# Nanobody replacements against a YdhG-like domain-containing protein

The target is a YdhG-like domain-containing protein: MGTVDDALADLPEPGRSCLRHVVAVARSVAPEATEGVSYGMPALKLDGKPLVGVVAAAKHLSIFPFSPAIVEAVAGRLDGYSLSKGTIRFTAEHPLPDSVVEEIVRRRLAEIRP

The starting nanobody, numbered sequentially along its chain: QVQLVESGGGLVQAGGSLRLSCAASGRIDEYYTLGWFRQAPGKERESVAAIILSVDYTHYADSVKGRFTISRDNSKNTVYLQMNSLKPEDTAVYYCAAMDIASAGDDDDLSYWGQGTQVTVSS

Predicted structure:
Amino acid sequence: MGTVDDALADLPEPGRSCLRHVVAVARSVAPEATEGVSYGMPALKLDGKPLVGVVAAAKHLSIFPFSPAIVEAVAGRLDGYSLSKGTIRFTAEHPLPDSVVEEIVRRRLAEIRP
Amino acid sequence: QVQLVESGGGLVQAGGSLRLSCAASGRIDEYYTLGWFRQAPGKERESVAAIILSVDYTHYADSVKGRFTISRDNSKNTVYLQMNSLKPEDTAVYYCAAMDIASAGDDDDLSYWGQGTQVTVSS
Repeated sequence: MGTVDDALADLPEPGRSCLRHVVAVARSVAPEATEGVSYGMPALKLDGKPLVGVVAAAKHLSIFPFSPAIVEAVAGRLDGYSLSKGTIRFTAEHPLPDSVVEEIVRRRLAEIRP
Repeated sequence: QVQLVESGGGLVQAGGSLRLSCAASGRIDEYYTLGWFRQAPGKERESVAAIILSVDYTHYADSVKGRFTISRDNSKNTVYLQMNSLKPEDTAVYYCAAMDIASAGDDDDLSYWGQGTQVTVSS
């Protein structure tokens, strides 16, 4: 069990299962990623750099790609979601499509290992 | 460019309280994490508490949960660390940091740090 897994285990449902699924999809794309804390949040890391971060806030869940270019690249696939420069907000009731999570992680991998 | 100035450190008896302040000059966009870190002699710097401005989220190190509270004054560019029930093991230099998570190609390239303020907790 790692830092991200521990942080998610403390969450109430349905957010816990929703974020565990997001992390599982991210790990399927980047199986060698390690767990840590980056920029004050639980995050998967690769080569010492943040890959993706996940947060359960009071009213939403969020994924952090650590890249505004990635948020911009996937924005057209995320109509109906709340986006900002560095974060994508969602809920367990309206989860991110797996294919969008995969694209986020693939694009971030390409930024880390160009 | 952001400059950070810490204040509020000092010497306090175990069980006491201190409130650290960090005043930021320059623009702090919602894409920053604002946080407190600490470094004790002979140890690596560690995260103490952080607030992620783009979401309603705070993070605390396990060693300080329930005793420390991070907060922000929305009308000022100021972040606070309220430290209660202080213990000798809380003795460290405390640093304020602003970390731009929207443009973080590397962990260190977009971060701003204060000079640090000493907190000493006597037994």

Every structure here, and every gain, loss or tie, is a computational estimate rather than a measurement.

## Step 1: Y57P

Compared with the starting design, our first baseline, Y57P is predicted to bind far worse. The CDR2 tyrosine rests against target V55, while the proline variant cannot be placed reliably. Proline removes the ring and restricts the backbone, which may distort the loop.

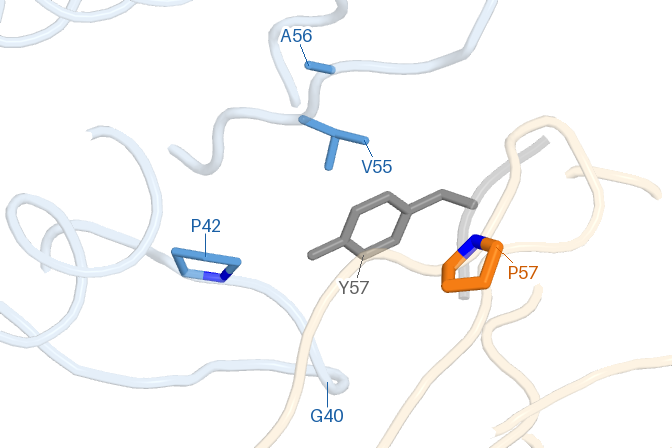
Y57P, with the old side chain gray, the new one orange, and target G40, P42, V55 and A56 blue. Each close-up shows one of several predicted models, with close polar atoms joined by dashes; the discussion ignores those that don't recur across predictions.

## Step 2: D108I

Swap in D108I and predicted binding stays about the same. Neither side chain at this CDR3 position holds a contact with the target, which probably explains the indifference to charge. Binder H59 picks up target V37, but the baseline stands.

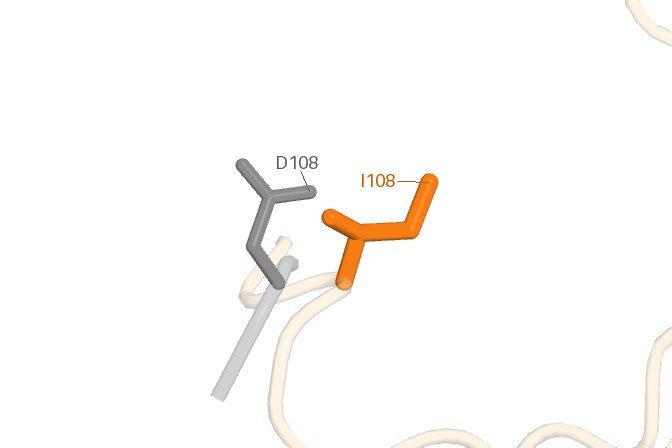
D108I, with no target residue near enough to draw.

## Step 3: V55E

The computed effect of V55E is favorable. In CDR2, the binder's valine lies against target F64. Glutamate keeps that contact, reaches the target's own V55, hydrogen-bonds to H60 and S62, and forms a salt bridge with R89.

Elsewhere, binder Y57 gains target P42 and binder H59 gains V37, while binder I52 loses F64 and binder S54 loses its backbone bond to R89. Satisfying the polar groups beside the hydrophobic patch seems to outweigh those losses. V55E joins the baseline.

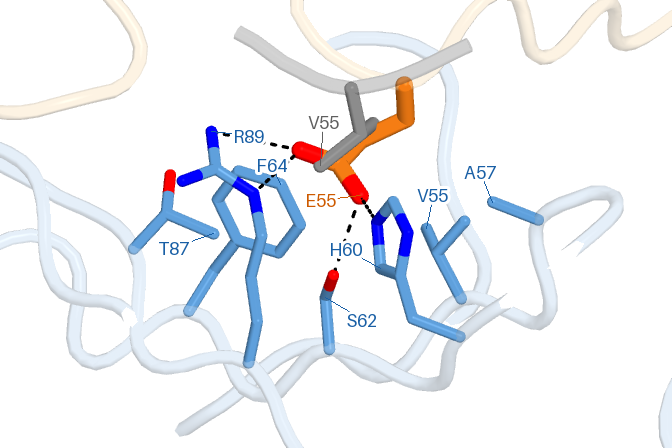
V55E among target V55, H60, S62, F64 and R89.

## Step 4: I52T

I52T is expected to bind about as tightly as the baseline. The CDR2 isoleucine sits against target M41, whereas threonine only grazes Y39, G40, M41 and F64. Its similar branched shape may be enough here, but the baseline keeps isoleucine.

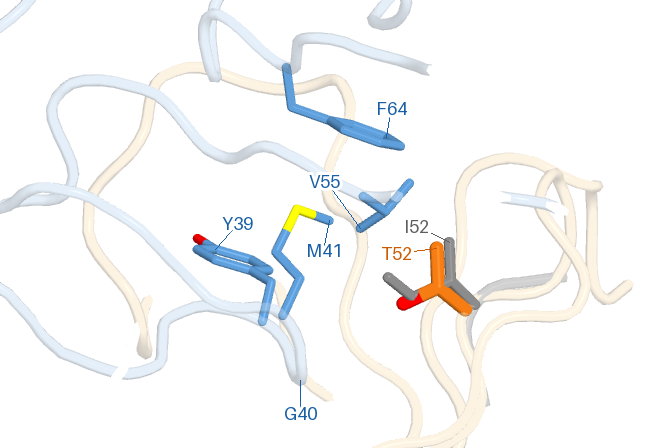
I52T near target Y39, G40, M41 and F64.

## Step 5: Y31D

Against the baseline, Y31D is predicted to bind better. The CDR1 tyrosine simply leans on target K85. Aspartate does too, and adds hydrogen bonds to S84, T87 and the backbone of K85 and G86. A compact acceptor appears to suit this loop's cluster of donors. Y31D is carried forward.

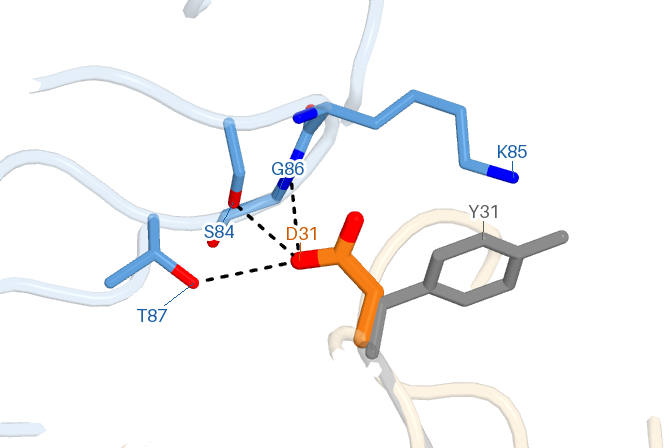
Y31D beside target S84, K85, G86 and T87.

## Step 6: A50V

With A50V, the nanobody ends up a weaker predicted binder. The CDR2 alanine hardly reaches target G40, while valine presses against it. Binder D100 gains a salt bridge to target K85, but binder T33 loses its packing against Y39. The added bulk may nudge this target loop out of place.

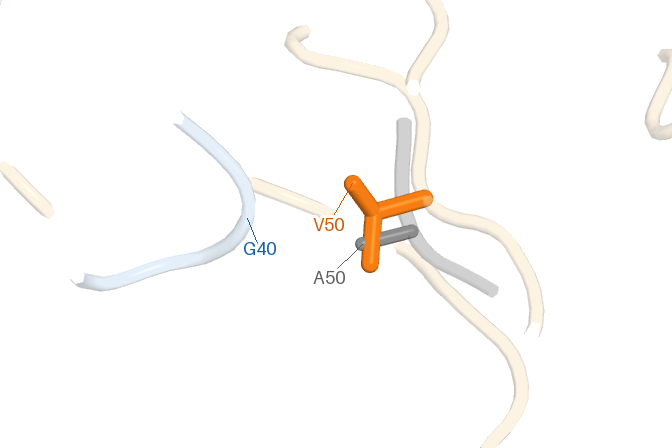
A50V next to target G40.

## Step 7: Y57I

Y57I has essentially no computed effect and is not kept. Tyrosine touches target P42 and V55; isoleucine touches V55, A56 and A57. Among other shifts, binder S47 takes over from H59 against target V37. One set of nonpolar contacts seems to substitute for another.

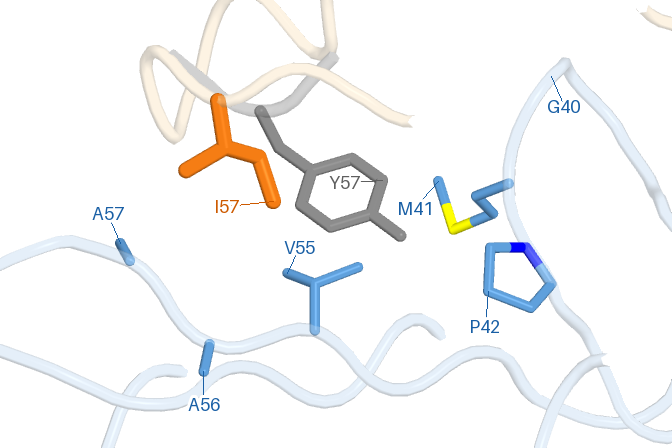
Y57I with target P42, V55, A56 and A57.

## Step 8: I52A

As modelled, I52A may well bind less tightly than the baseline. Alanine retains little of isoleucine's contact with target M41, although binder A50 now meets G40. Since threonine is tolerated with similarly faint contacts, side-chain volume or branching may matter more than touching M41.

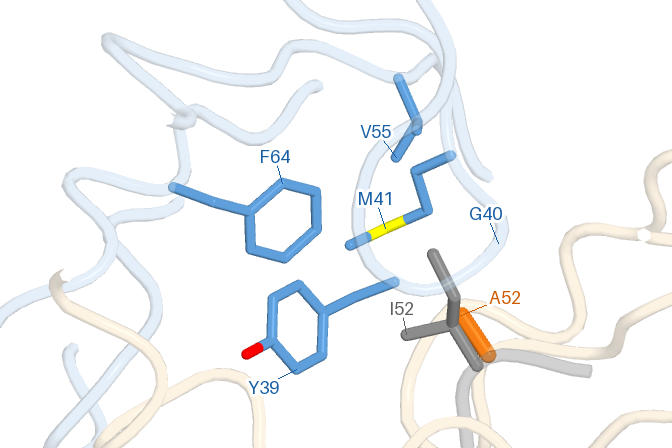
I52A near target Y39, G40, M41 and F64.

## Step 9: D100W

Set against the baseline, D100W is predicted to bind worse. The CDR3 aspartate only brushes target Y39, whereas tryptophan lies against K85. Meanwhile binder D31 loses its packing with K85, and binder I101 loses target F66. The large ring may gain its contact by displacing more useful ones.

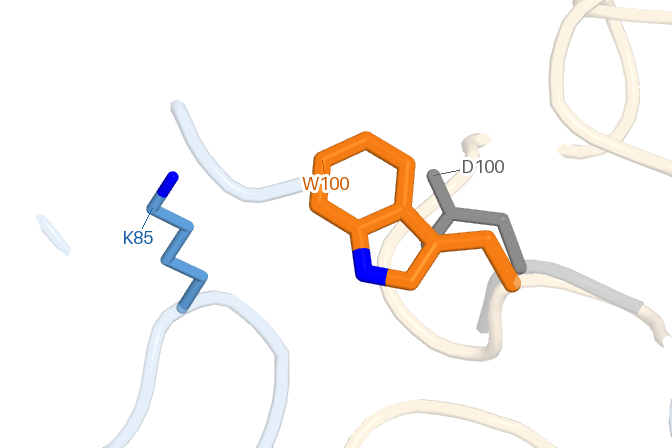
D100W beside target K85.

## Step 10: Y57L

Put in Y57L and predicted binding weakens. Leucine keeps target V55 and trades P42 for A57. Binder E55 loses target V55, binder I101 loses F66, and binder D62 approaches the like-charged target D6. Because isoleucine is tolerated, the likelier cause is leucine's shape shifting the fit, rather than the missing ring.

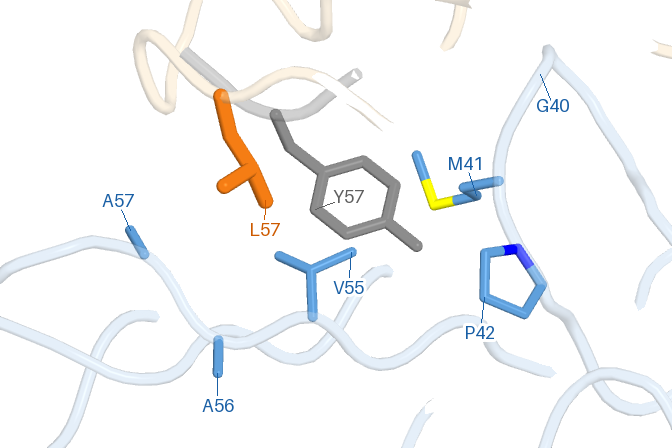
Y57L with target P42, V55, A56 and A57.

## Step 11: I52E

The computed effect of I52E is strongly unfavorable. Glutamate keeps the contact with target M41 and adds F64, which binder E55 loses. The contacts alone do not explain so large a drop. A plausible cost is burying an unpaired charge on a hydrophobic surface, near the binder's acidic E55.

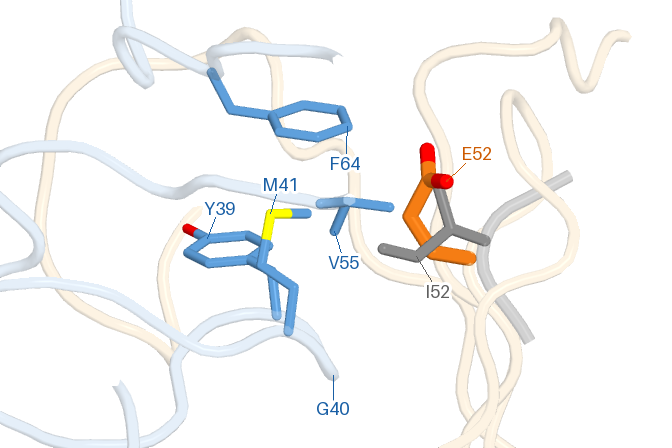
I52E near target M41, V55 and F64.

## Step 12: S54F

S54F is expected to bind about as well as the baseline, which stays unchanged. The CDR2 serine skims target T87 and R89, and phenylalanine only skims R89. The ring apparently finds little surface to cover.

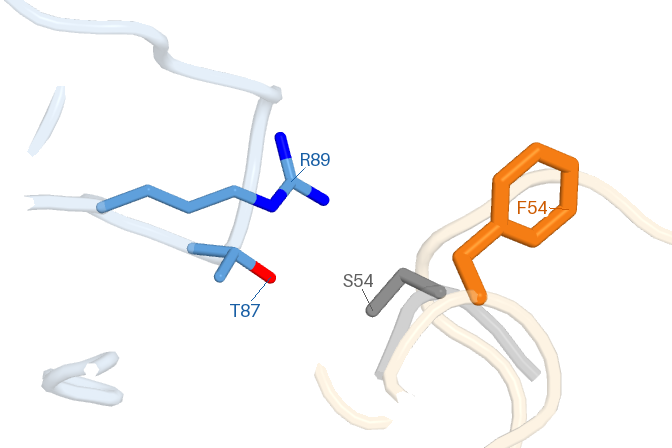
S54F beside target T87 and R89.

## Step 13: I101F

In the predicted comparison with the baseline, I101F binds better. Both CDR3 side chains touch target Y39, M41, F64 and F66, and binder D31 adds packing against G86. With the same partners at position 101, the gain plausibly comes from a larger, flat ring filling this aromatic-rich patch more fully. I101F enters the baseline.

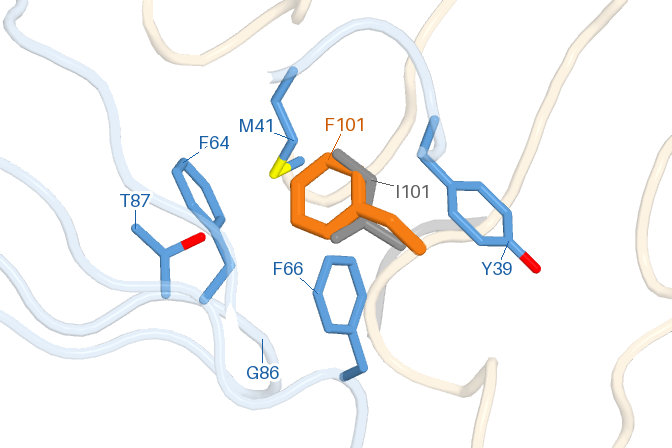
I101F among target Y39, M41, F64 and F66.

## Step 14: E55Y

Swapping in E55Y gives a weaker predicted binder. Tyrosine covers target V55, A57, S62 and F64 and still hydrogen-bonds to S62, but the H60 bond and R89 salt bridge disappear. Together with the original valine, this suggests that packing alone cannot replace glutamate's polar network.

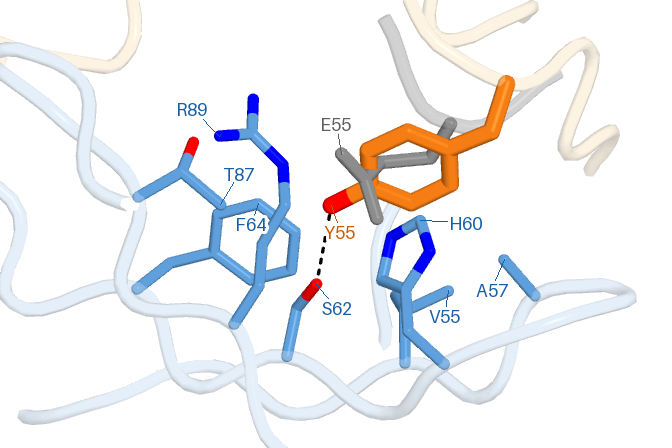
E55Y among target V55, H60, S62, F64 and R89.

## Step 15: M99F

The modelled effect of M99F is roughly neutral, so methionine stays. Either CDR3 residue rests on target Y39. Binder F101 loses target F66 in the variant, which might cancel any benefit from the new ring.

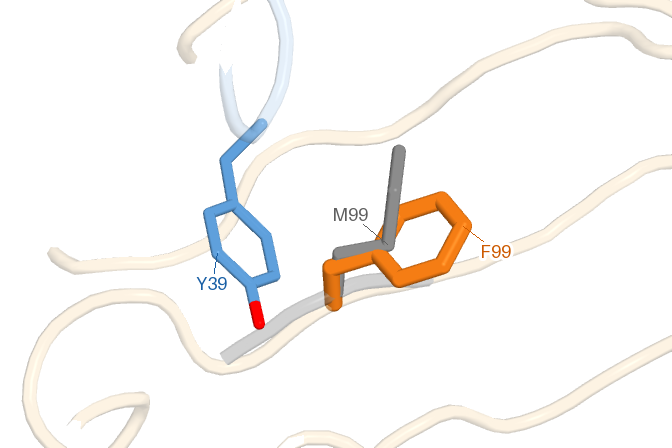
M99F next to target Y39.

## Step 16: A104G

A104G may well match the baseline in predicted binding, and is not adopted. The CDR3 alanine contacts target Y39 and F66; glycine instead makes a backbone hydrogen bond to Y39, as does binder D107. Binder D106 gains a salt bridge to target R108, but binder D29 loses its bridge to K85 and binder A102 its backbone bond to S67. These exchanges appear to balance.

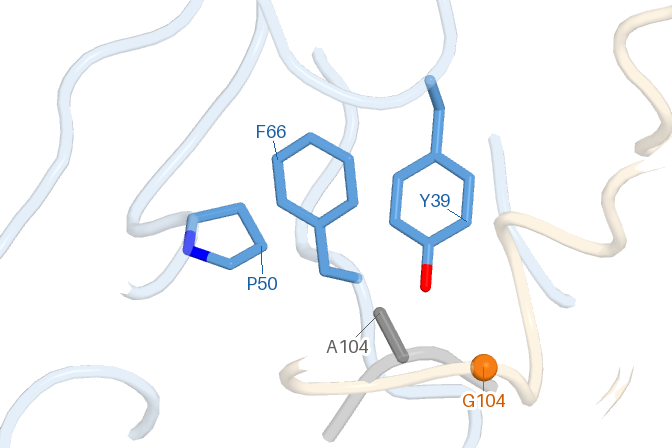
A104G with target Y39, P50 and F66.

## Step 17: D107S

Compared with the baseline, D107S is predicted to bind about equally and is left out. Neither residue at this CDR3 position engages the target consistently, so the charge probably contributes little.

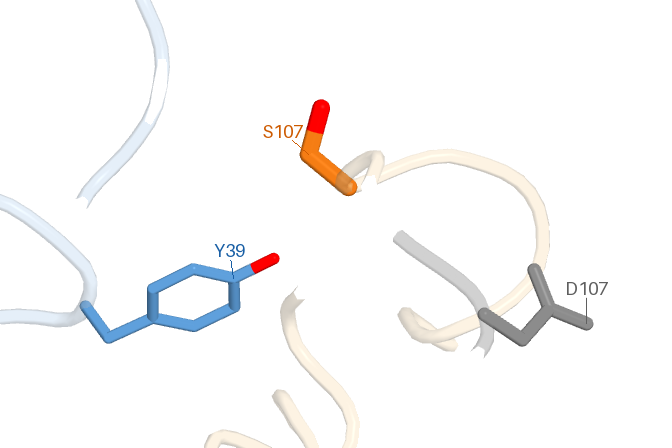
D107S near target Y39, with the old binder overlaid on the new pose.

## The final design and what the target favors

The best design is Y31D+V55E+I101F, with a confidently modelled interface and far better predicted binding than the start: QVQLVESGGGLVQAGGSLRLSCAASGRIDEDYTLGWFRQAPGKERESVAAIILSEDYTHYADSVKGRFTISRDNSKNTVYLQMNSLKPEDTAVYYCAAMDFASAGDDDDLSYWGQGTQVTVSS

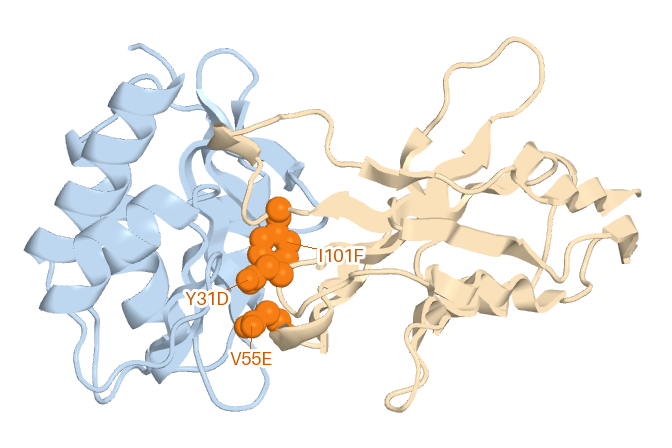
The final complex, with the target pale blue, the binder pale orange, and side chains changed from the start as orange spheres.

The predictions favor an aromatic center flanked by acidic anchors. Binder F101 fills the patch formed by target Y39, M41, F64 and F66. Binder D31 hydrogen-bonds to the target's S84–T87 loop, and binder E55 engages H60, S62 and R89. In support, binder D29 and E30 pair with target K85 and R89, while binder T33, M99 and A104 surround target Y39.

In the binder's CDR2, the predictions prefer a small residue at 50, an uncharged branched one such as isoleucine or threonine at 52, and tyrosine or isoleucine at 57. They disfavor valine at 50, alanine at 52, tyrosine at 55, leucine at 57 and tryptophan at 100, and above all glutamate at 52 and proline at 57.